Minibinder variants against Drosophila Protein sym1

The target is Protein sym1 from Drosophila: MAGPLLWQNFKVFVTRYPIMRGMISYSLIWPTGSLIQQTVEGRRWGTYDWWRVLRFSMYGGLFVAPTLYGWVKISSAMWPQTSLRTGVIKAAVETISYTPGAMTCFYFIMSLLESKTVEQAVAEVGKKFLPTYKVALSVWPLVATINFTLIPERNRVPFISACSLCWTCFLAYMKHLEHHEVDGAI

The starting design is a 94-residue minibinder: GEELIRKLRTINTIALLISILVMLLSAFYIVADEGDIDEVEERKRRRRRAGRPPEVEEDEEEIEDLEEQKEFYAALFGFGAKPFKIHVEIAKLL

The two are predicted to dock like this:
Amino acid sequence: MAGPLLWQNFKVFVTRYPIMRGMISYSLIWPTGSLIQQTVEGRRWGTYDWWRVLRFSMYGGLFVAPTLYGWVKISSAMWPQTSLRTGVIKAAVETISYTPGAMTCFYFIMSLLESKTVEQAVAEVGKKFLPTYKVALSVWPLVATINFTLIPERNRVPFISACSLCWTCFLAYMKHLEHHEVDGAI
Amino acid sequence: GEELIRKLRTINTIALLISILVMLLSAFYIVADEGDIDEVEERKRRRRRAGRPPEVEEDEEEIEDLEEQKEFYAALFGFGAKPFKIHVEIAKLL
């Protein structure tokens, strides 16, 4: 009884509210990135820090996806033409506005969720922001170029999803580092 | 040695996690595309009830594009599912 009705309601909900597609997707991608990082760290199924996994899922699904959706809507309203020129402009503005804001929020919010003090969270932002931003500047222009020149249009979403997983693994790695190790990470 | 076995376990576990993610996302995108197809079909029914000349060619092309996309995600699901069993068996050995 409830199964077919729930299934139809879920389809309608996802179709009517496109923001939910990203929220659900990132709720799955971000915790997977945390699990991958913990596996590299040496943990196994019985010793995973599931609280860390939940924090990543909540951040990806409840912060990153909605804010990115909002940014995409705003940037499309500001530059409605679909051309290479407007794509480059959108990417450049994103890189100097959304990206640094999102990275600052990542380190700050995740540190507070780990029960650190505000001073500790600010210190972590201060230590990890610039190394992370340098990597973002190196990686995302390459990803965008590959996506638009080499990836067929229908495969672009899976390609960007794979790149997002890699990025999330990197952020999980950076969040795990102690402050004195940051210079060696990059 | 033991370092090689540890590296193989790590790689196998990462592959298993990725396989699970691929299957979950593919299934979700299939569901989303089915919802989009249902919406286009409902739009077509409304136009017929209203007696308007159809934009039938555009609607049919949209449905065909969505069906192709569903087939791609179904293939992607199978791509993730095939190695899943293999990686589980390797994990049991390691």

All structures and binding outcomes described here come from prediction, and none has been measured.

The first variant makes two replacements, D38E and G78A, and its predicted binding is stronger. In the binder's first helix, E38 keeps the salt bridge that aspartate makes with target K11. Position 78, in the second helix, has no lasting target contact either way, though alanine generally suits a helix better than glycine. Elsewhere, binder R9 settles against target R44 and binder F72 leaves target N155. Neither replacement can be credited alone. This variant becomes the parent, the design on which further variants are built and judged.

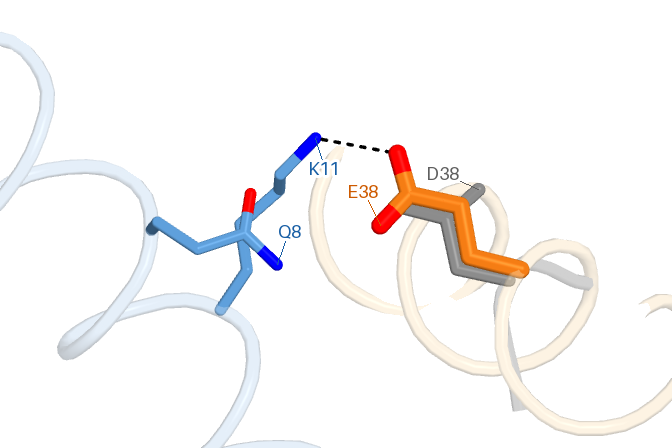
D38E near target Q8 and K11, with the old side chain gray, the new one orange and target residues blue. Only one of the repeated predictions is pictured each time, with dashes for its possible hydrogen bonds; the text counts only contacts that most of the models share.

Combining I14V, I18R, L21P and D36I makes predicted binding far weaker, so the parent stays. Binder L21 nestles among target L28, I29, T32 and L165, whereas proline reaches only T32. V14 loses target T39, R18 only grazes target L165, and isoleucine at 36 gives up the salt bridge to target R21. The binder also shifts on the target. A helix-breaking proline is a plausible cause, but the other replacements may share the blame.

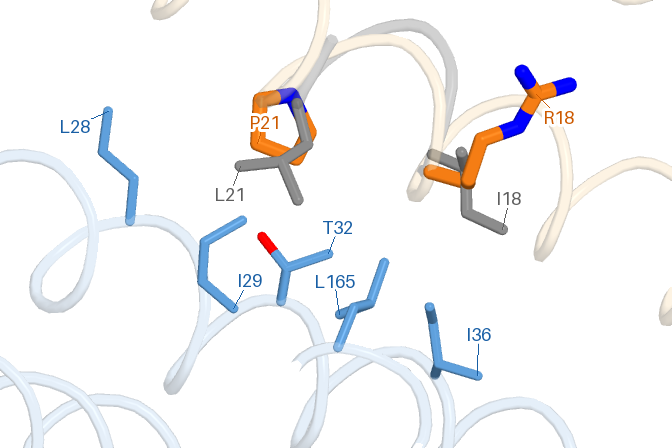
L21P and I18R with target L28, I29, T32, I36 and L165.

With T13D, F28L, R47H and F72M, the binder outperforms the parent in silico, and all four are carried forward. D13 trades packing against target T39 for a salt bridge to R44 and a hydrogen bond to W45. The smaller leucine at 28 keeps target F10 and I24, exchanging V14 and R21 for S25. Flexible M72 adds target R154 and N155 to its P158 contact, while position 47 stays off the interface. Binder L16 and L76 also pick up target W45 and P158, respectively. The individual contributions are unresolved.

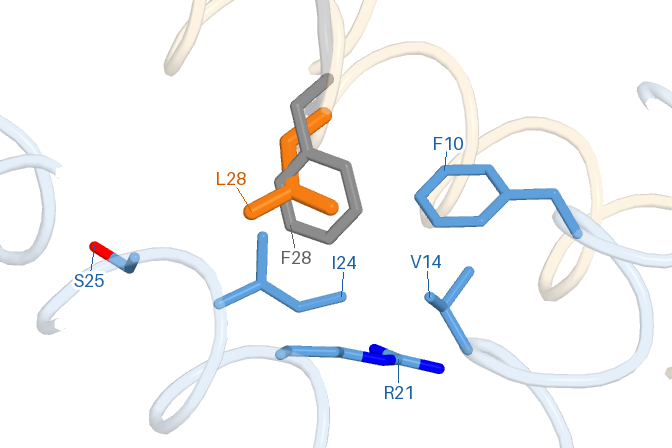
F28L with target F10, V14, R21, I24 and S25.

Y29H with Q69E leaves predicted binding about the same, and neither is kept. Tyrosine rests against target V157, while the smaller histidine only brushes S25 and V157. Position 69 does not engage the target in either form. The tyrosine's packing therefore seems dispensable.

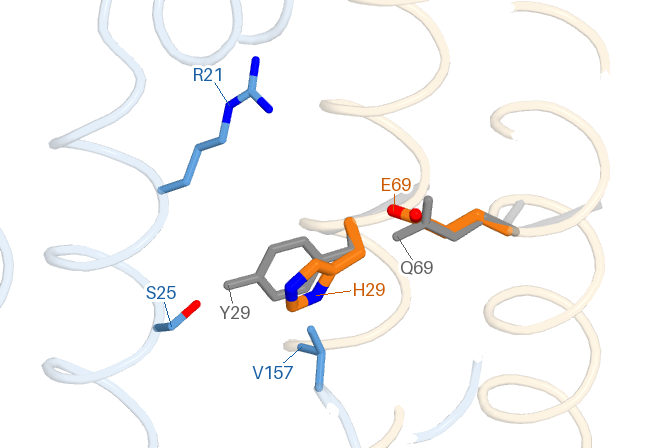
Y29H and Q69E with target R21, S25 and V157.

E38L alone is predicted to bind more weakly and is dropped. Leucine cannot form the salt bridge to target K11 and merely skims Q8. Binder E34 pairs with the lysine instead, apparently without making up the loss, which suggests that a negative charge is useful specifically at position 38.

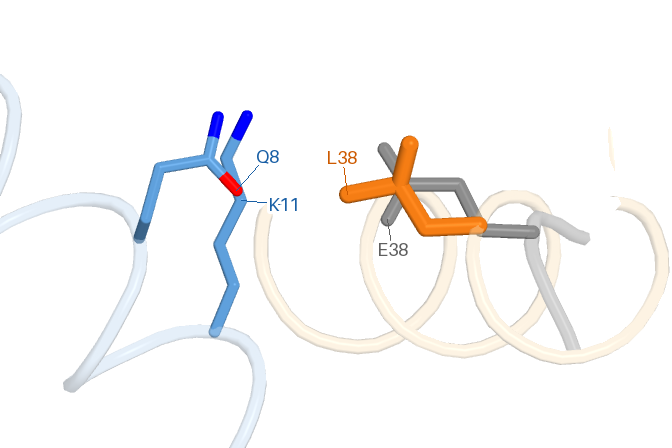
E38L beside target Q8 and K11.

A variant carrying L17M, L21Y, E34W and M72W is far inferior by the score and is set aside. M17 exchanges target W45 for Y48, Y21 loses target L28, and W72 retains only target N155. W34 gains packing against target W7 and K11, but binder L16, L25 and L28 lose target W45, I29 and F10, respectively. The larger rings may disturb a fit suited to slimmer side chains.

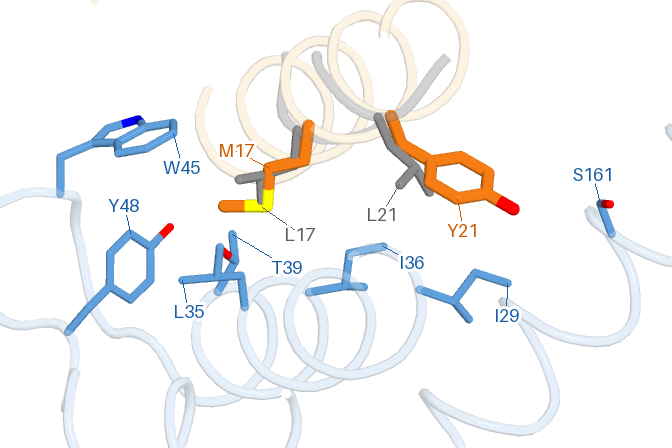
L17M and L21Y with target I29, L35, I36, T39, W45, Y48 and S161.

L76F performs about as well as the parent in silico, so leucine stays. Both side chains lie against target P158, and the ring finds no new partner.

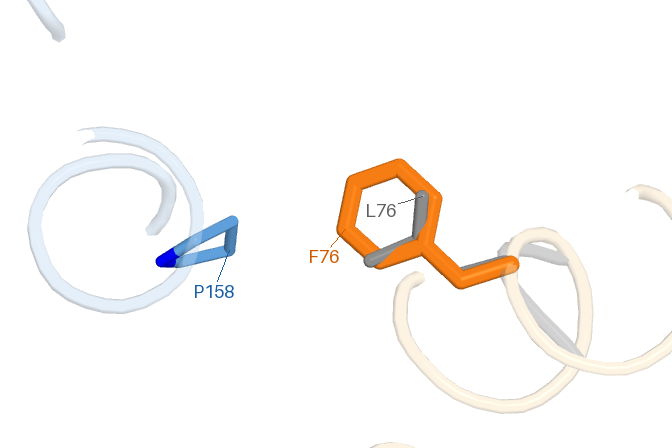
L76F beside target P158.

Together, E34L and M72I underperform in silico and are not adopted. Position 34 remains at the fringe of target K11. Branched I72 holds target R154 but loses N155 and P158. Elsewhere, binder L28 gains target V14 and binder E39 loses target T15. Methionine's reach and flexibility may matter, although removing an acid near target K11 could also contribute.

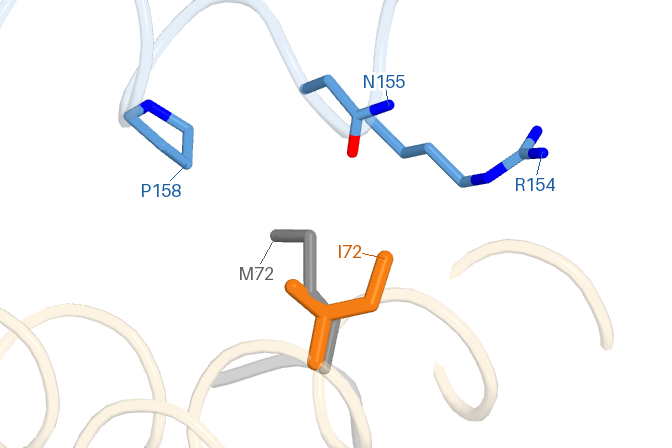
M72I with target R154, N155 and P158.

The single replacement P83N is predicted to bind more tightly and gives the new parent. Neither residue makes steady contact with the target, so contacts do not explain the gain. Removing a proline may let the second helix form more regularly and better support the binding face.

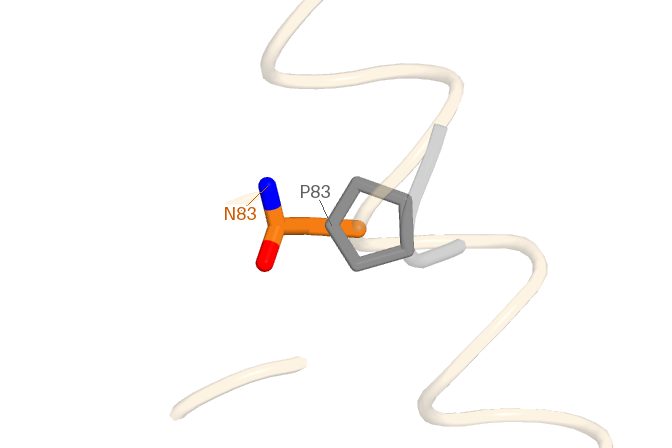
P83N, with no target residue near enough to be drawn.

The reversion E38D makes little difference to predicted binding, and the parent keeps glutamate. Either acid forms the salt bridge to target K11. Read alongside E38L, this suggests that charge matters more than length, and it cautions against assigning the first variant's gain to D38E.

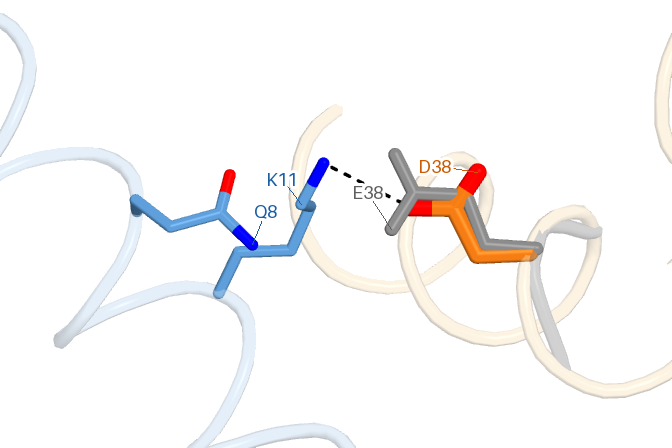
E38D beside target Q8 and K11.

Pairing D13E with L17Y is roughly level with the parent by the score, and the pair is not retained. E13 preserves the salt bridge to target R44 but swaps W45 for packing against T39 and a hydrogen bond to Y48. Binder Y17 keeps target L35, leaves I36 and W45, and also hydrogen-bonds to Y48. Binder T10 takes over from R9 at target R44, and binder L16 loses target W45. Gains and losses may cancel here.

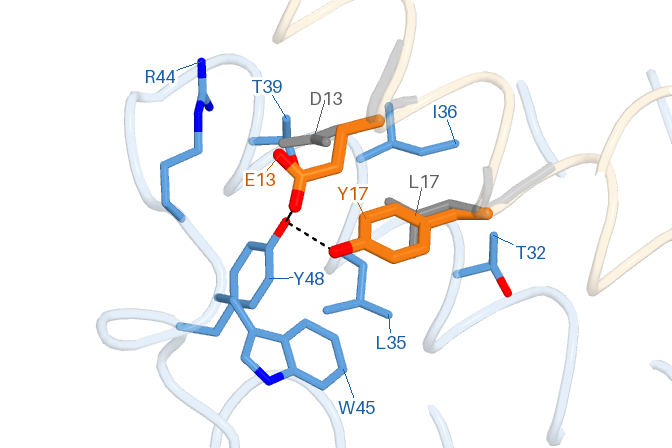
L17Y and D13E with target T32, L35, I36, T39, R44, W45 and Y48.

With I20F, predicted binding is essentially unchanged, and the parent stands. Isoleucine only glances off target W45 and phenylalanine has no lasting contact, consistent with a peripheral position.

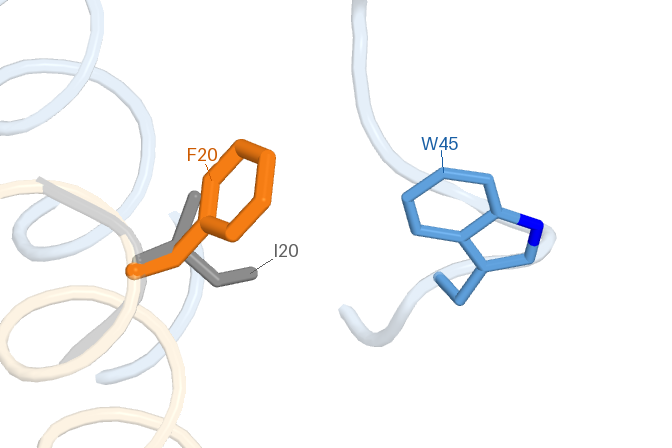
I20F near target W45.

A32W plus D36H weakens predicted binding, and both are discarded. Tryptophan extends alanine's contact with target R21 to V14, T15 and P18. However, H36 loses the salt bridge to target R21, and binder L28 parts from target F10. The added packing apparently fails to repay these losses, or the bulky ring is itself a hindrance.

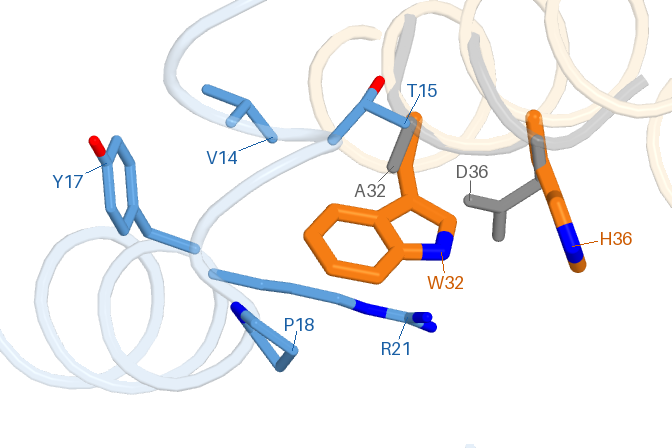
A32W and D36H with target V14, T15, Y17, P18 and R21.

The L17R and D36N variant underperforms in silico, leaving the parent in place. R17 keeps target L35 and W45 and hydrogen-bonds to Y48, but loses I36 and brings a charge to a largely nonpolar patch. Neutral N36 cannot form the salt bridge to target R21. Binder R9 also leaves target R44, and binder D13 loses its hydrogen bond to target W45. Every variant lacking D36 fares worse, suggesting that its charge matters, though none changes it alone.

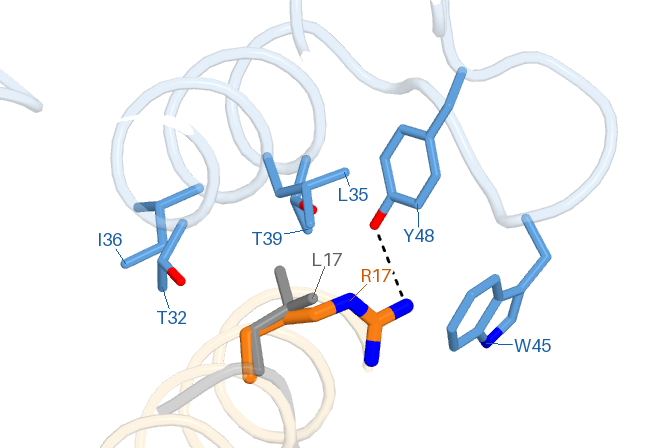
L17R with target T32, L35, I36, T39, W45 and Y48.

D13T combined with Y29H is predicted to bind about as tightly as the parent, which is retained. T13 returns to target T39, giving up R44 and W45, while H29 loses the hydrogen bond to target S25 and the close packing against V157. Binder R9 and L16 lose target R44 and W45, respectively, but binder T10 gains a hydrogen bond to target R44 that may compensate. The D13 salt bridge thus appears optional.

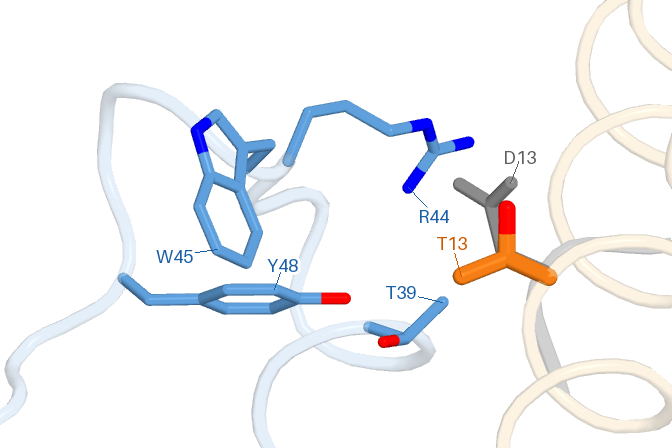
D13T with target T39, R44, W45 and Y48.

The best design overall carries T13D, F28L, D38E, R47H, F72M, G78A and P83N. Its predicted binding is far stronger than the starting design's, and its interface is modelled with confidence.

Its sequence is: GEELIRKLRTINDIALLISILVMLLSALYIVADEGDIEEVEERKRRHRRAGRPPEVEEDEEEIEDLEEQKEMYAALFAFGAKNFKIHVEIAKLL

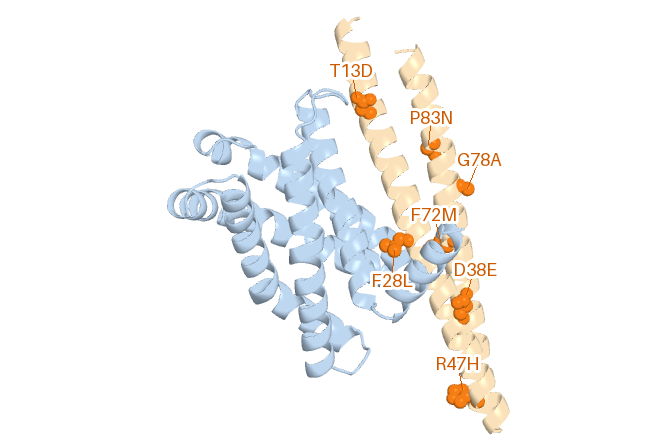
The final complex, with the target pale blue, the binder pale orange and side chains that differ from the start as orange spheres.

For this target, the predictions favor a long helix with a mostly aliphatic face. Binder I14, L17, I18, L21, L24 and L25 cover the target surface around L28, I29, T32, L35 and I36, while binder L28 and V31 extend that face toward target F10 and W7. Acids meet the neighbouring positive charges: aspartate or glutamate at binder position 38 for target K11 and, on less direct evidence, aspartate at 36 for target R21. On the second helix, methionine at 72 spans target R154, N155 and P158 more fully than the alternatives tried.

Binder positions 13, 20, 29 and 76 tolerate the changes tested, and 17 accepts tyrosine alongside E13. The predictions argue against neutralizing 36 or 38 and against proline within the helices, even away from the interface. From combined replacements only, they also disfavor arginine on the nonpolar face and large rings at 21, 32 or 72.